Designing a minibinder against an EthD family reductase

The target is an EthD family reductase from Streptomycetaceae, or possibly one domain of it. The site is a mostly helical patch of small side chains with acidic residues at either end. All structures and outcomes here are computed predictions, and none has been measured.

Target sequence: MTTYLITVLSNVHEGREKDFHDWYENTHIPEILEVPGVLSIRRLVLNDEQIGADKGHSQAHYRHLTLIEIETDDFDASLAAISTLDGSRAEELLIPGQVLASLYRDPKVYTRS

Starting binder: NRRERLERQLIRAARVFELAQEIAQEKLEKVEEEGGPDAEEQKEKIRRGMRRNLPSFLEQAADILRQMQ

Modelled complex:
Amino acid sequence: MTTYLITVLSNVHEGREKDFHDWYENTHIPEILEVPGVLSIRRLVLNDEQIGADKGHSQAHYRHLTLIEIETDDFDASLAAISTLDGSRAEELLIPGQVLASLYRDPKVYTRS
Amino acid sequence: NRRERLERQLIRAARVFELAQEIAQEKLEKVEEEGGPDAEEQKEKIRRGMRRNLPSFLEQAADILRQMQ
């Protein structure tokens, strides 16, 4: 068993933010949570202020971040299951070319005792 | 080795595509068996995903092959 984290950065067409959030909350997230091995999903919005923006160190270009935590012994099967979901709303709502997915593994969590 | 990593990436993409089509086909069969008032809409959603997965895979494979040159 390996624990993976999928990170999805994205931008939404102007005026479509509410439609995107409604679709994610009511349809997309529930469908992903039914995929075997998905442990949790976190959604974040880009903060107005960024670290180092006044010094030109900020390169934040994506407004939306989704984190999908998956525990599985066969990630290809998990990804295949996600790939069967209807992508027509994503094509409608997300700006083409402004979606970036990355895959990480073996999370370590450090918390205050 | 970069070439070996690209070859593995291509094999994985193909496996993922094949599994996705198999899962979608199983979903279609299940919806057909169960029926119900929304069955045709559910099947069309699944078929739409299956149709998009092929060009998506081909585009991914082409990009990997270009990097191997």
């Amino acid at each position: 068993m390996t624990t993976y984290l999928i990170t999805v950065l994205s931008n939404v067409h102007e005026g479509r933010e509410k439609d995107f959030h409604d679709w994610y909350e009511n349809t997309h997230i529930p469908e992903i949570l039914e995929v075997p091995g998905v442990l949790s999903i976190r959604r974040l919005v880009l903060n107005d202020e960024q670290i180092g923006a006044d010094k030109g160190h900020s390169q934040a270009h994506y407004r939306h971040l989704t984190l999908i935590e998956i525990e599985t012994d066969d990630f290809d099967a998990s990804l295949a299951a996600i790939s069967t979901l209807d992508g027509s709303r994503a094509e409608e709502l997300l700006i083409p070319g402004q979606v970036l997915a990355s895959l990480y593994r073996d999370p370590k969590v450090y918390t205050r005792s | 080795n970069r070439r070996e990593r690209l070859e593995r990436q291509l094999i994985r993409a193909a496996r993922v595509f094949e599994l996705a089509q198999e899962i979608a086909q199983e979903k279609l069969e299940k919806v057909e068996e169960e029926g119900g008032p929304d069955a045709e809409e559910q099947k069309e959603k699944i078929r739409r995903g299956m149709r998009r997965n092929l060009p998506s895979f081909l585009e991914q494979a082409a990009d990997i092959l270009r990097q191997m040159q």

The binder has 69 residues, so any higher number belongs to the target. On its first helix, Arg12 forms a salt bridge with target Asp76, and Arg15 with Asp74 and Asp76. Val16, Leu19, Ala20 and Ile23 cover the surface around target Ala80, and Lys27 hydrogen-bonds to Thr84. From the second helix, Arg48 and Arg52 reach target Asp86, and Asn53 hydrogen-bonds to the Ser83 backbone. Each variant is made from the best binder so far, the template.

The first variant changes alanine 24 to serine, arginine 52 to phenylalanine and glutamine 60 to glutamate, and predicted affinity rises. Position 52 gives up salt bridges to target Asp86 and Glu91 and contact with Ser88, but still rests against Glu91, which now pairs with binder Arg51. Ser24 only grazes Thr84, as alanine did, position 60 stays off the interface, and Asn53 loses its hydrogen bond. No replacement can be credited alone, and all three enter the template.

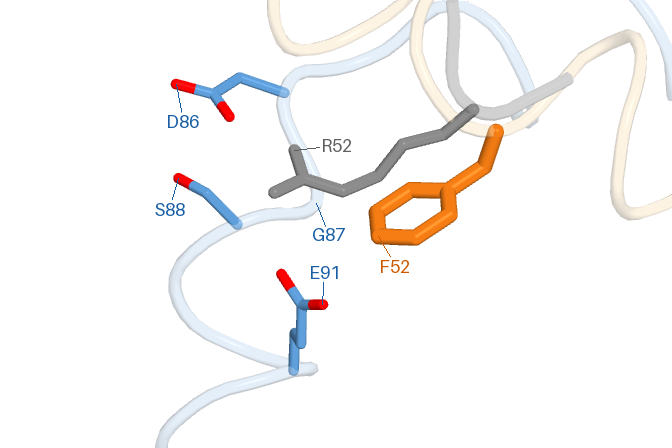
Arginine 52 to phenylalanine near target Asp86 and Glu91, with the old side chain gray, the new one orange and target residues blue. These views use one predicted model apiece and draw its polar contacts as dashes; the text counts only contacts that most of the models share.

Changing arginine 12 to glutamate, leucine 19 to phenylalanine and alanine 20 to serine makes predicted affinity fall sharply. The model cannot place this binder reliably. An acid where arginine paired with target Asp76 probably brings repulsion, and the larger side chains may crowd Ala77 and Ala80.

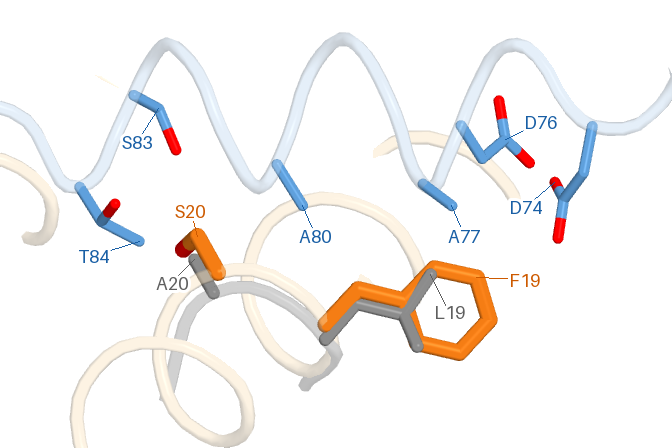
Leucine 19 to phenylalanine and alanine 20 to serine, overlaid on the template pose by target Ala77 and Ala80.

Glutamate 7 to glutamine, glutamate 29 to alanine, alanine 39 to glutamate and proline 55 to alanine are together favored by the calculation, and this becomes the template. None has a lasting target contact, before or after. Binder Asn53 regains the Ser83 backbone, while Leu19 leaves Asp76 and Lys45 loses its salt bridge to target Glu31 and its packing against Asp86. Removing proline may steady the second helix, though that replacement is not tested alone.

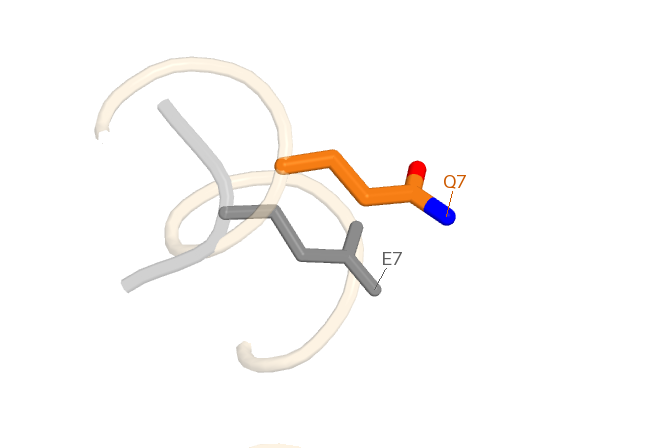
Glutamate 7 to glutamine, with no target residue close enough to draw.

With phenylalanine 17 to histidine, glutamate 40 to proline and glutamine 42 to arginine, the variant scores far below the template. These positions also lie off the interface, yet Leu19 loses target Ala77 and Asn53 loses Ser83, while Lys45 and Arg48 gain salt bridges. A helical proline and a more polar ring may disturb the binder's fold.

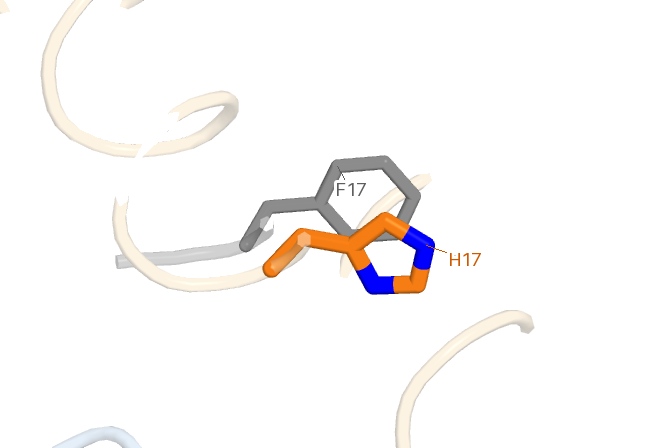
Phenylalanine 17 to histidine, with no target residue nearby.

Leucine 19 to alanine, serine 24 to aspartate, lysine 27 to methionine and lysine 45 to isoleucine make binding much less likely, by the model. No dependable pose emerges. Alanine may fall short of target Ala77, and methionine cannot reproduce lysine's hydrogen bond to Thr84.

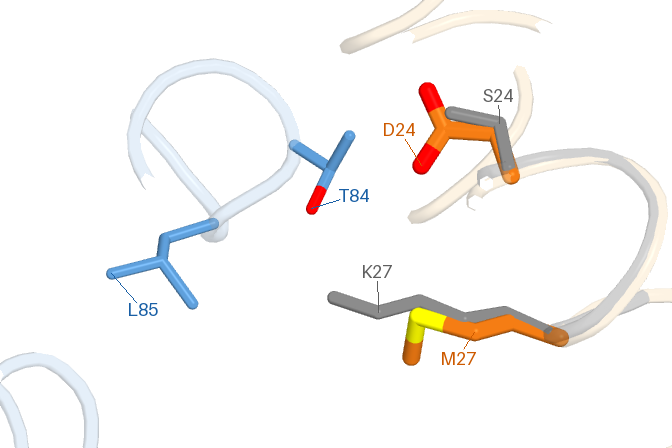
Lysine 27 to methionine and serine 24 to aspartate, overlaid on the template pose by target Thr84 and Leu85.

Next come arginine 15 to asparagine, leucine 19 to glutamate, isoleucine 23 to leucine and phenylalanine 52 to leucine, and predicted affinity falls steeply. The binder's placement becomes uncertain. Removing the positive partner of target Asp74 and Asp76 while adding an acid nearby probably spoils the charge match.

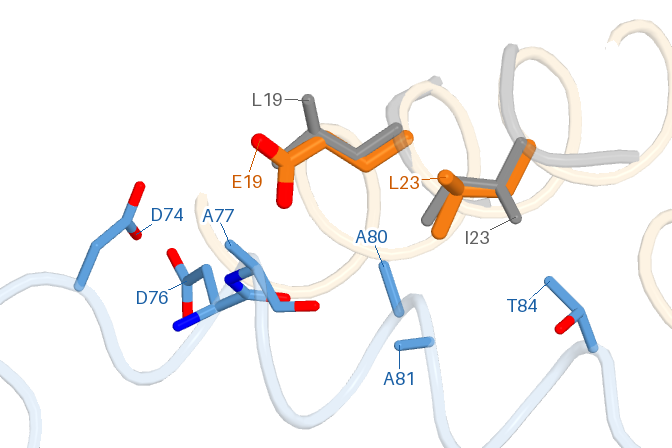
Isoleucine 23 to leucine and leucine 19 to glutamate, with target Asp76, Ala77, Ala80 and Thr84.

A variant with leucine 19 to glutamine, alanine 20 to leucine and phenylalanine 52 to alanine is strongly disfavored by the calculation. It finds no convincing position. In the template, Ala20 sits directly against target Ala80, so leucine may hold the helices apart.

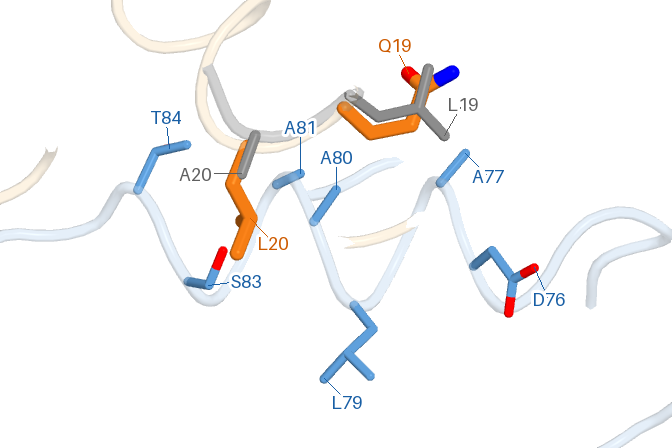
Alanine 20 to leucine and leucine 19 to glutamine, superposed on the template pose near target Ala77 and Ala80.

Arginine 12 to lysine, leucine 19 to aspartate, alanine 20 to phenylalanine and isoleucine 23 to methionine together score far below the template. The pose is unresolved. Lysine keeps the charge, so the likelier problems are an acid near target Asp76 and a ring where only a methyl group met Ala80.

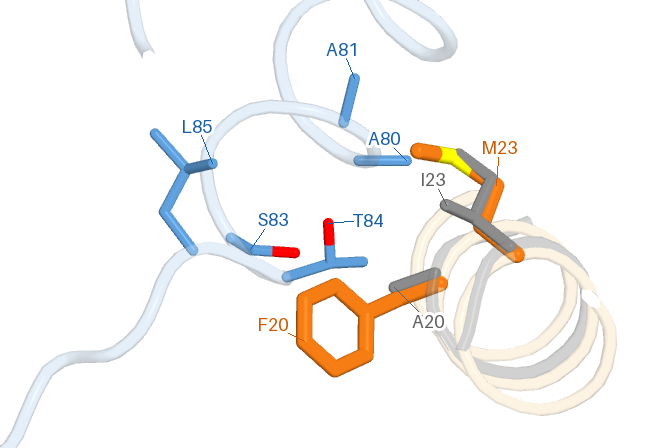
Isoleucine 23 to methionine and alanine 20 to phenylalanine, overlaid on the template pose by target Ala80 and Thr84.

After arginine 15 to valine, valine 16 to leucine, leucine 19 to phenylalanine and lysine 45 to glutamine, predicted affinity falls a long way. The model settles on no clear arrangement. Valine cannot make Arg15's salt bridges, and leucine may overfill Val16's place against target Asp76, Leu79 and Ala80.

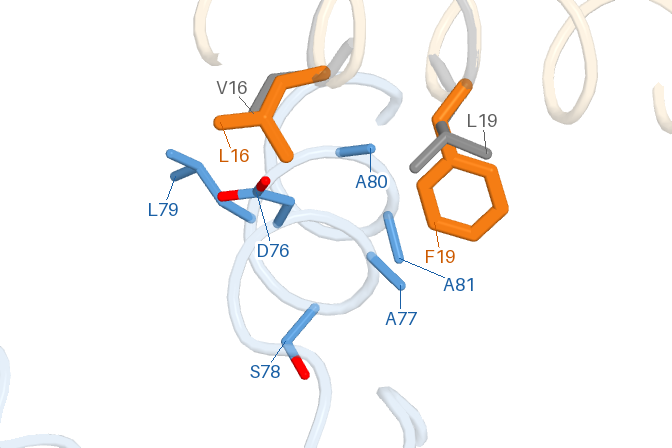
Valine 16 to leucine and leucine 19 to phenylalanine, superposed on the template pose along target Asp76 to Ala81.

Combining alanine 20 to leucine, isoleucine 23 to alanine and phenylalanine 52 to leucine leaves the design much less likely to bind, by the model. It cannot be docked with confidence. Large and small side chains apparently cannot trade places here: Leu20 may crowd target Ala80, while Ala23 would uncover Ala81 and Thr84.

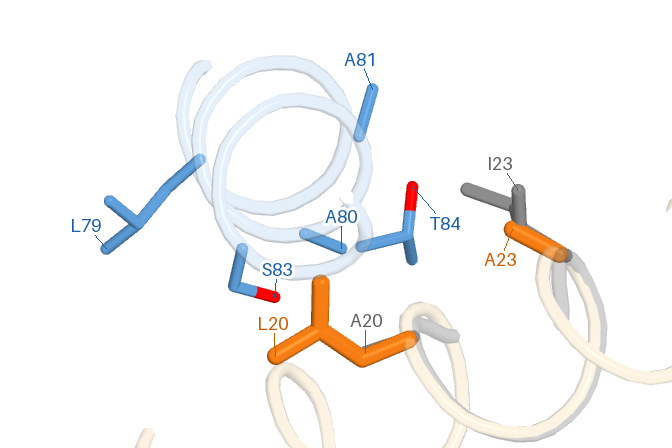
Alanine 20 to leucine and isoleucine 23 to alanine, overlaid on the template pose by target Ala80 and Ala81.

Arginine 12 to glutamate, valine 16 to leucine, isoleucine 23 to leucine and serine 24 to aspartate are heavily disfavored by the calculation. With no trustworthy pose to inspect, one plausible cause is added negative charge facing an acidic site, especially where Arg12 met target Asp76.

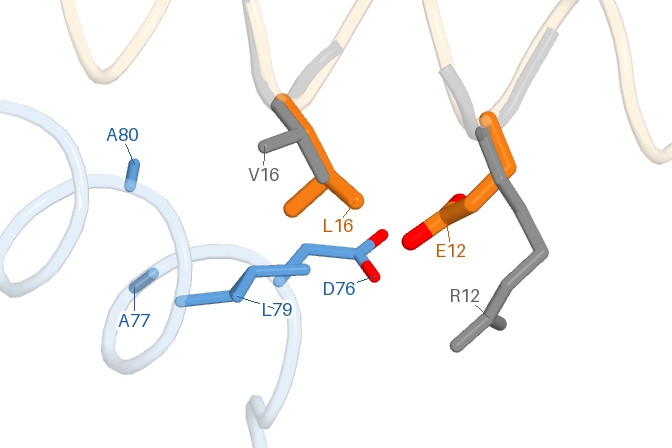
Valine 16 to leucine and arginine 12 to glutamate, superposed on the template pose near target Asp76 and Leu79.

The variant carrying arginine 15 to tyrosine, leucine 19 to tyrosine, lysine 27 to glutamate and phenylalanine 52 to tyrosine scores far below the template. Its position on the target is undetermined. Tyrosine offers no charge to target Asp74 and Asp76, and glutamate cannot donate a hydrogen bond to Thr84 as lysine can, so both ends of the interface may suffer.

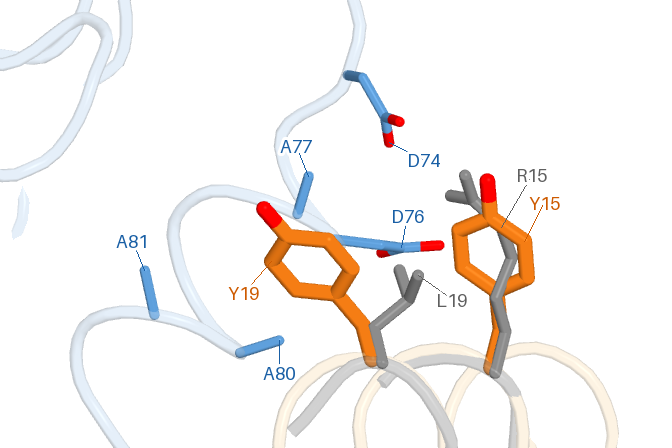
Leucine 19 to tyrosine and arginine 15 to tyrosine, overlaid on the template pose by target Asp74, Asp76 and Ala77.

With glutamine 9 to asparagine, glutamate 33 to alanine, glutamine 42 to arginine and leucine 65 to arginine, predicted affinity falls. Neither the old nor the new side chains steadily touch the target, and Leu19 even regains target Asp76. The contacts do not explain this result.

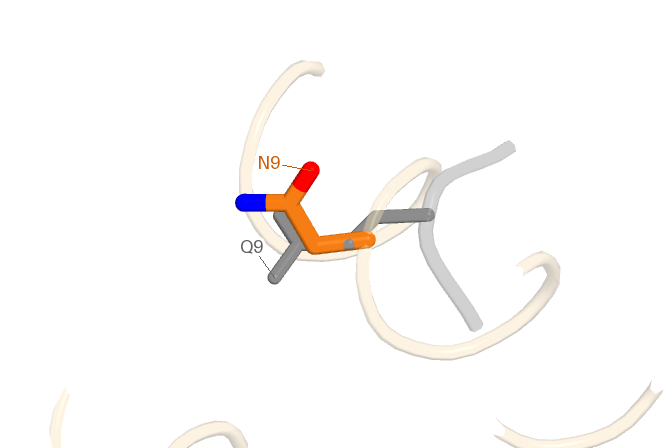
Glutamine 9 to asparagine, with no target residue within drawing range.

Arginine 15 to histidine, lysine 27 to tyrosine and asparagine 53 to glycine are strongly disfavored by the calculation. His15 lies against target Asp76 and Tyr27 against Thr84, but the former salt bridges and hydrogen bond are gone. Gly53 loses Ser83, and Leu19 leaves Ala77. New salt bridges from binder Lys45 and Arg48 apparently fail to compensate.

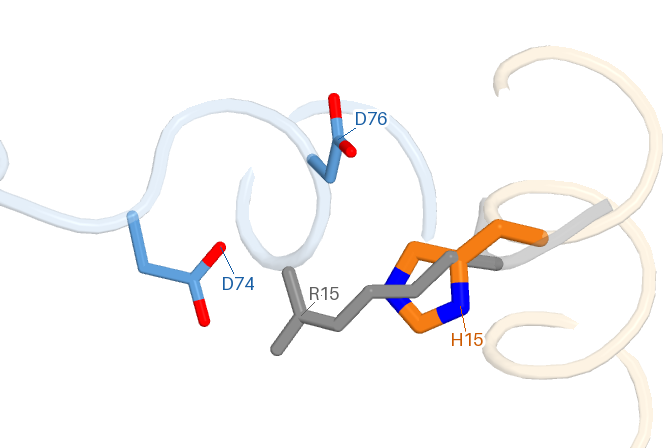
Arginine 15 to histidine beside target Asp74 and Asp76.

Changing arginine 12 to leucine, arginine 15 to leucine and isoleucine 23 to lysine makes binding far less likely, by the model. No credible complex is predicted. Target Asp74 and Asp76 would lose their positive partners, and lysine would bring a charge onto nonpolar Ala80 and Ala81, where burial is probably costly.

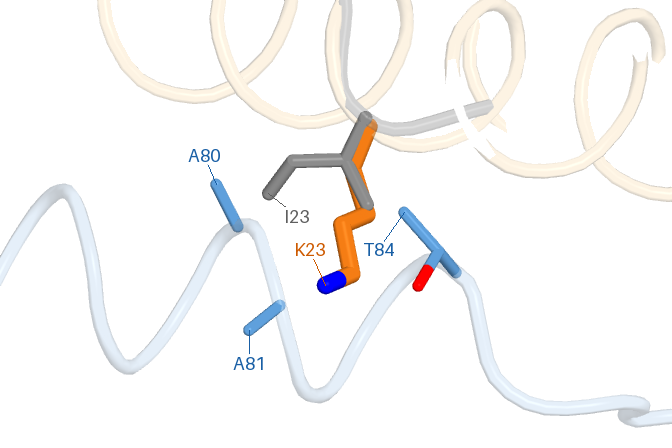
Isoleucine 23 to lysine, superposed on the template pose near target Ala80, Ala81 and Thr84.

For leucine 19 to valine, alanine 20 to glycine, serine 24 to glutamine and phenylalanine 52 to isoleucine, predicted affinity falls sharply. Position 19 shifts from target Ala77 to Ala80, and Gly20 merely brushes Ala80 and Thr84. Gln24 settles against Thr84, but Ile52 and Asn53 lose touch with the target. Glycine may leave a gap and loosen the helix.

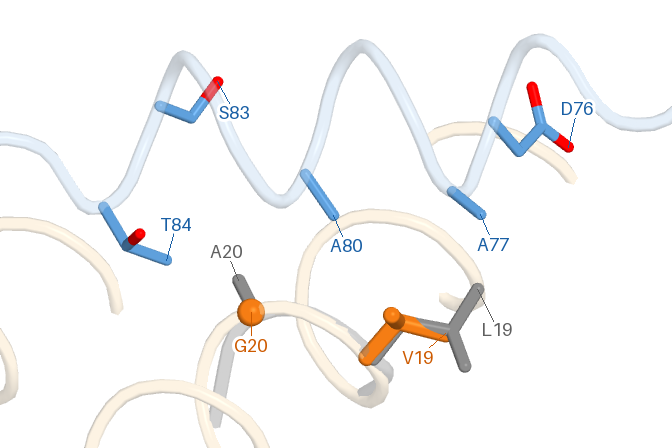
Leucine 19 to valine and alanine 20 to glycine, with target Ala77, Ala80 and Thr84.

Arginine 15 to tyrosine, isoleucine 23 to leucine, serine 24 to glutamine and asparagine 53 to glutamine give a variant that scores far below the template. Much of the interface survives: Leu23 keeps isoleucine's partners, Gln53 holds the target's Ser83 backbone, and Gln24 adds a hydrogen bond to the Thr84 backbone. Tyr15, however, only leans on Asp76, which makes the lost salt bridges the leading suspect.

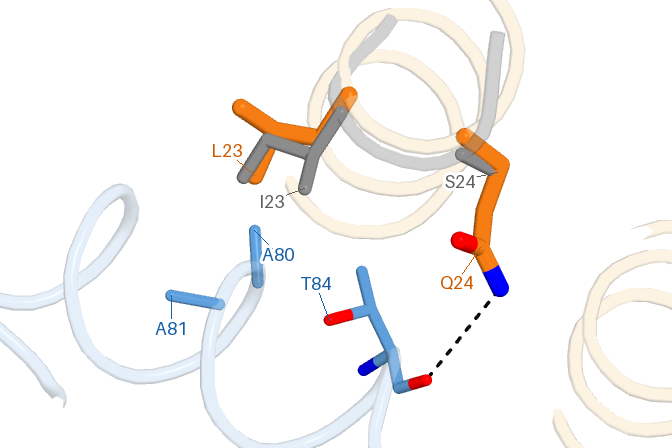
Isoleucine 23 to leucine and serine 24 to glutamine beside target Ala80, Ala81 and Thr84.

The combination of isoleucine 23 to glutamine, lysine 27 to tyrosine and asparagine 53 to leucine is heavily disfavored by the calculation. Gln23 retains only target Ala81, Tyr27 skims Thr84, and Leu53 touches Ser83 without a hydrogen bond. Leu19 and Phe52 gain some packing and both first-helix arginines at the interface remain, which suggests that the Thr84 end of the site matters in its own right.

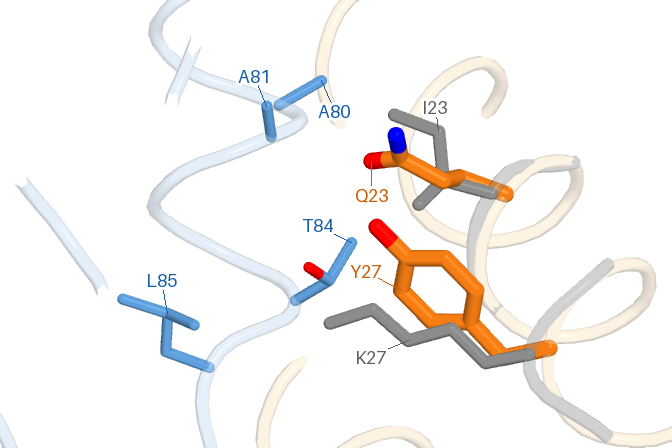
Isoleucine 23 to glutamine and lysine 27 to tyrosine, with target Ala80, Ala81 and Thr84.

With arginine 12 to tyrosine, valine 16 to glutamine, isoleucine 23 to phenylalanine and lysine 27 to arginine, predicted affinity falls steeply. The model gives no reliable placement. A lost salt bridge to target Asp76, a polar group against Leu79 and a bulky ring over Ala80 could each contribute.

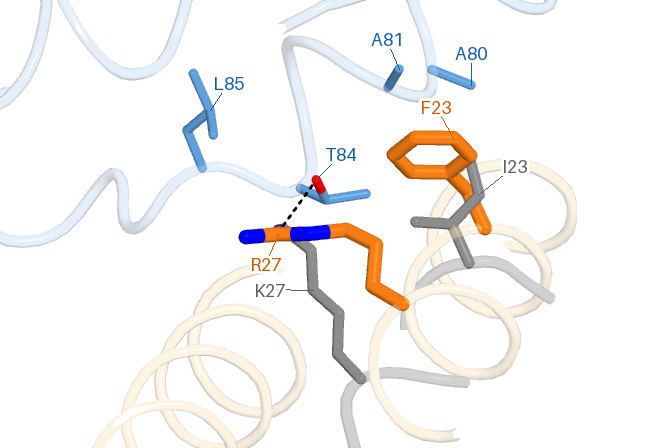
Isoleucine 23 to phenylalanine and lysine 27 to arginine, overlaid on the template pose by target Ala80 and Thr84.

The best design overall is the third variant, which scores far above the start and has a confidently predicted interface. It carries Ser24, Phe52 and Glu60 from the first variant, plus Gln7, Ala29, Glu39 and Ala55.

Final binder: NRRERLQRQLIRAARVFELAQEISQEKLAKVEEEGGPDEEEQKEKIRRGMRFNLASFLEEAADILRQMQ

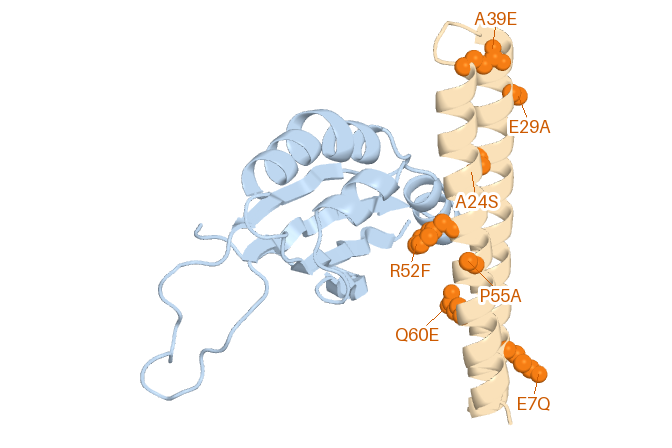
The final complex, with the target pale blue, the binder pale orange and side chains that differ from the start as orange spheres.

Because the replacements always come in groups, the preferences at single positions are inferences. The predictions favor a helix with Arg12 and Arg15 facing the target's Asp74 and Asp76 patch, followed by a close nonpolar fit around Ala80: moderately sized Val16, Leu19 and Ile23 surrounding a small Ala20. At the far end they favor hydrogen-bond donors, Lys27 for target Thr84 and Asn53 for the Ser83 backbone. They disfavor variants that put acids on this face, neutralize those arginines, enlarge or remove the Ala20 side chain, or bring rings or polar groups into the nonpolar center. The predicted gains come from keeping these positions and changing the rim and body of the binder, although changes there can also lower predicted affinity.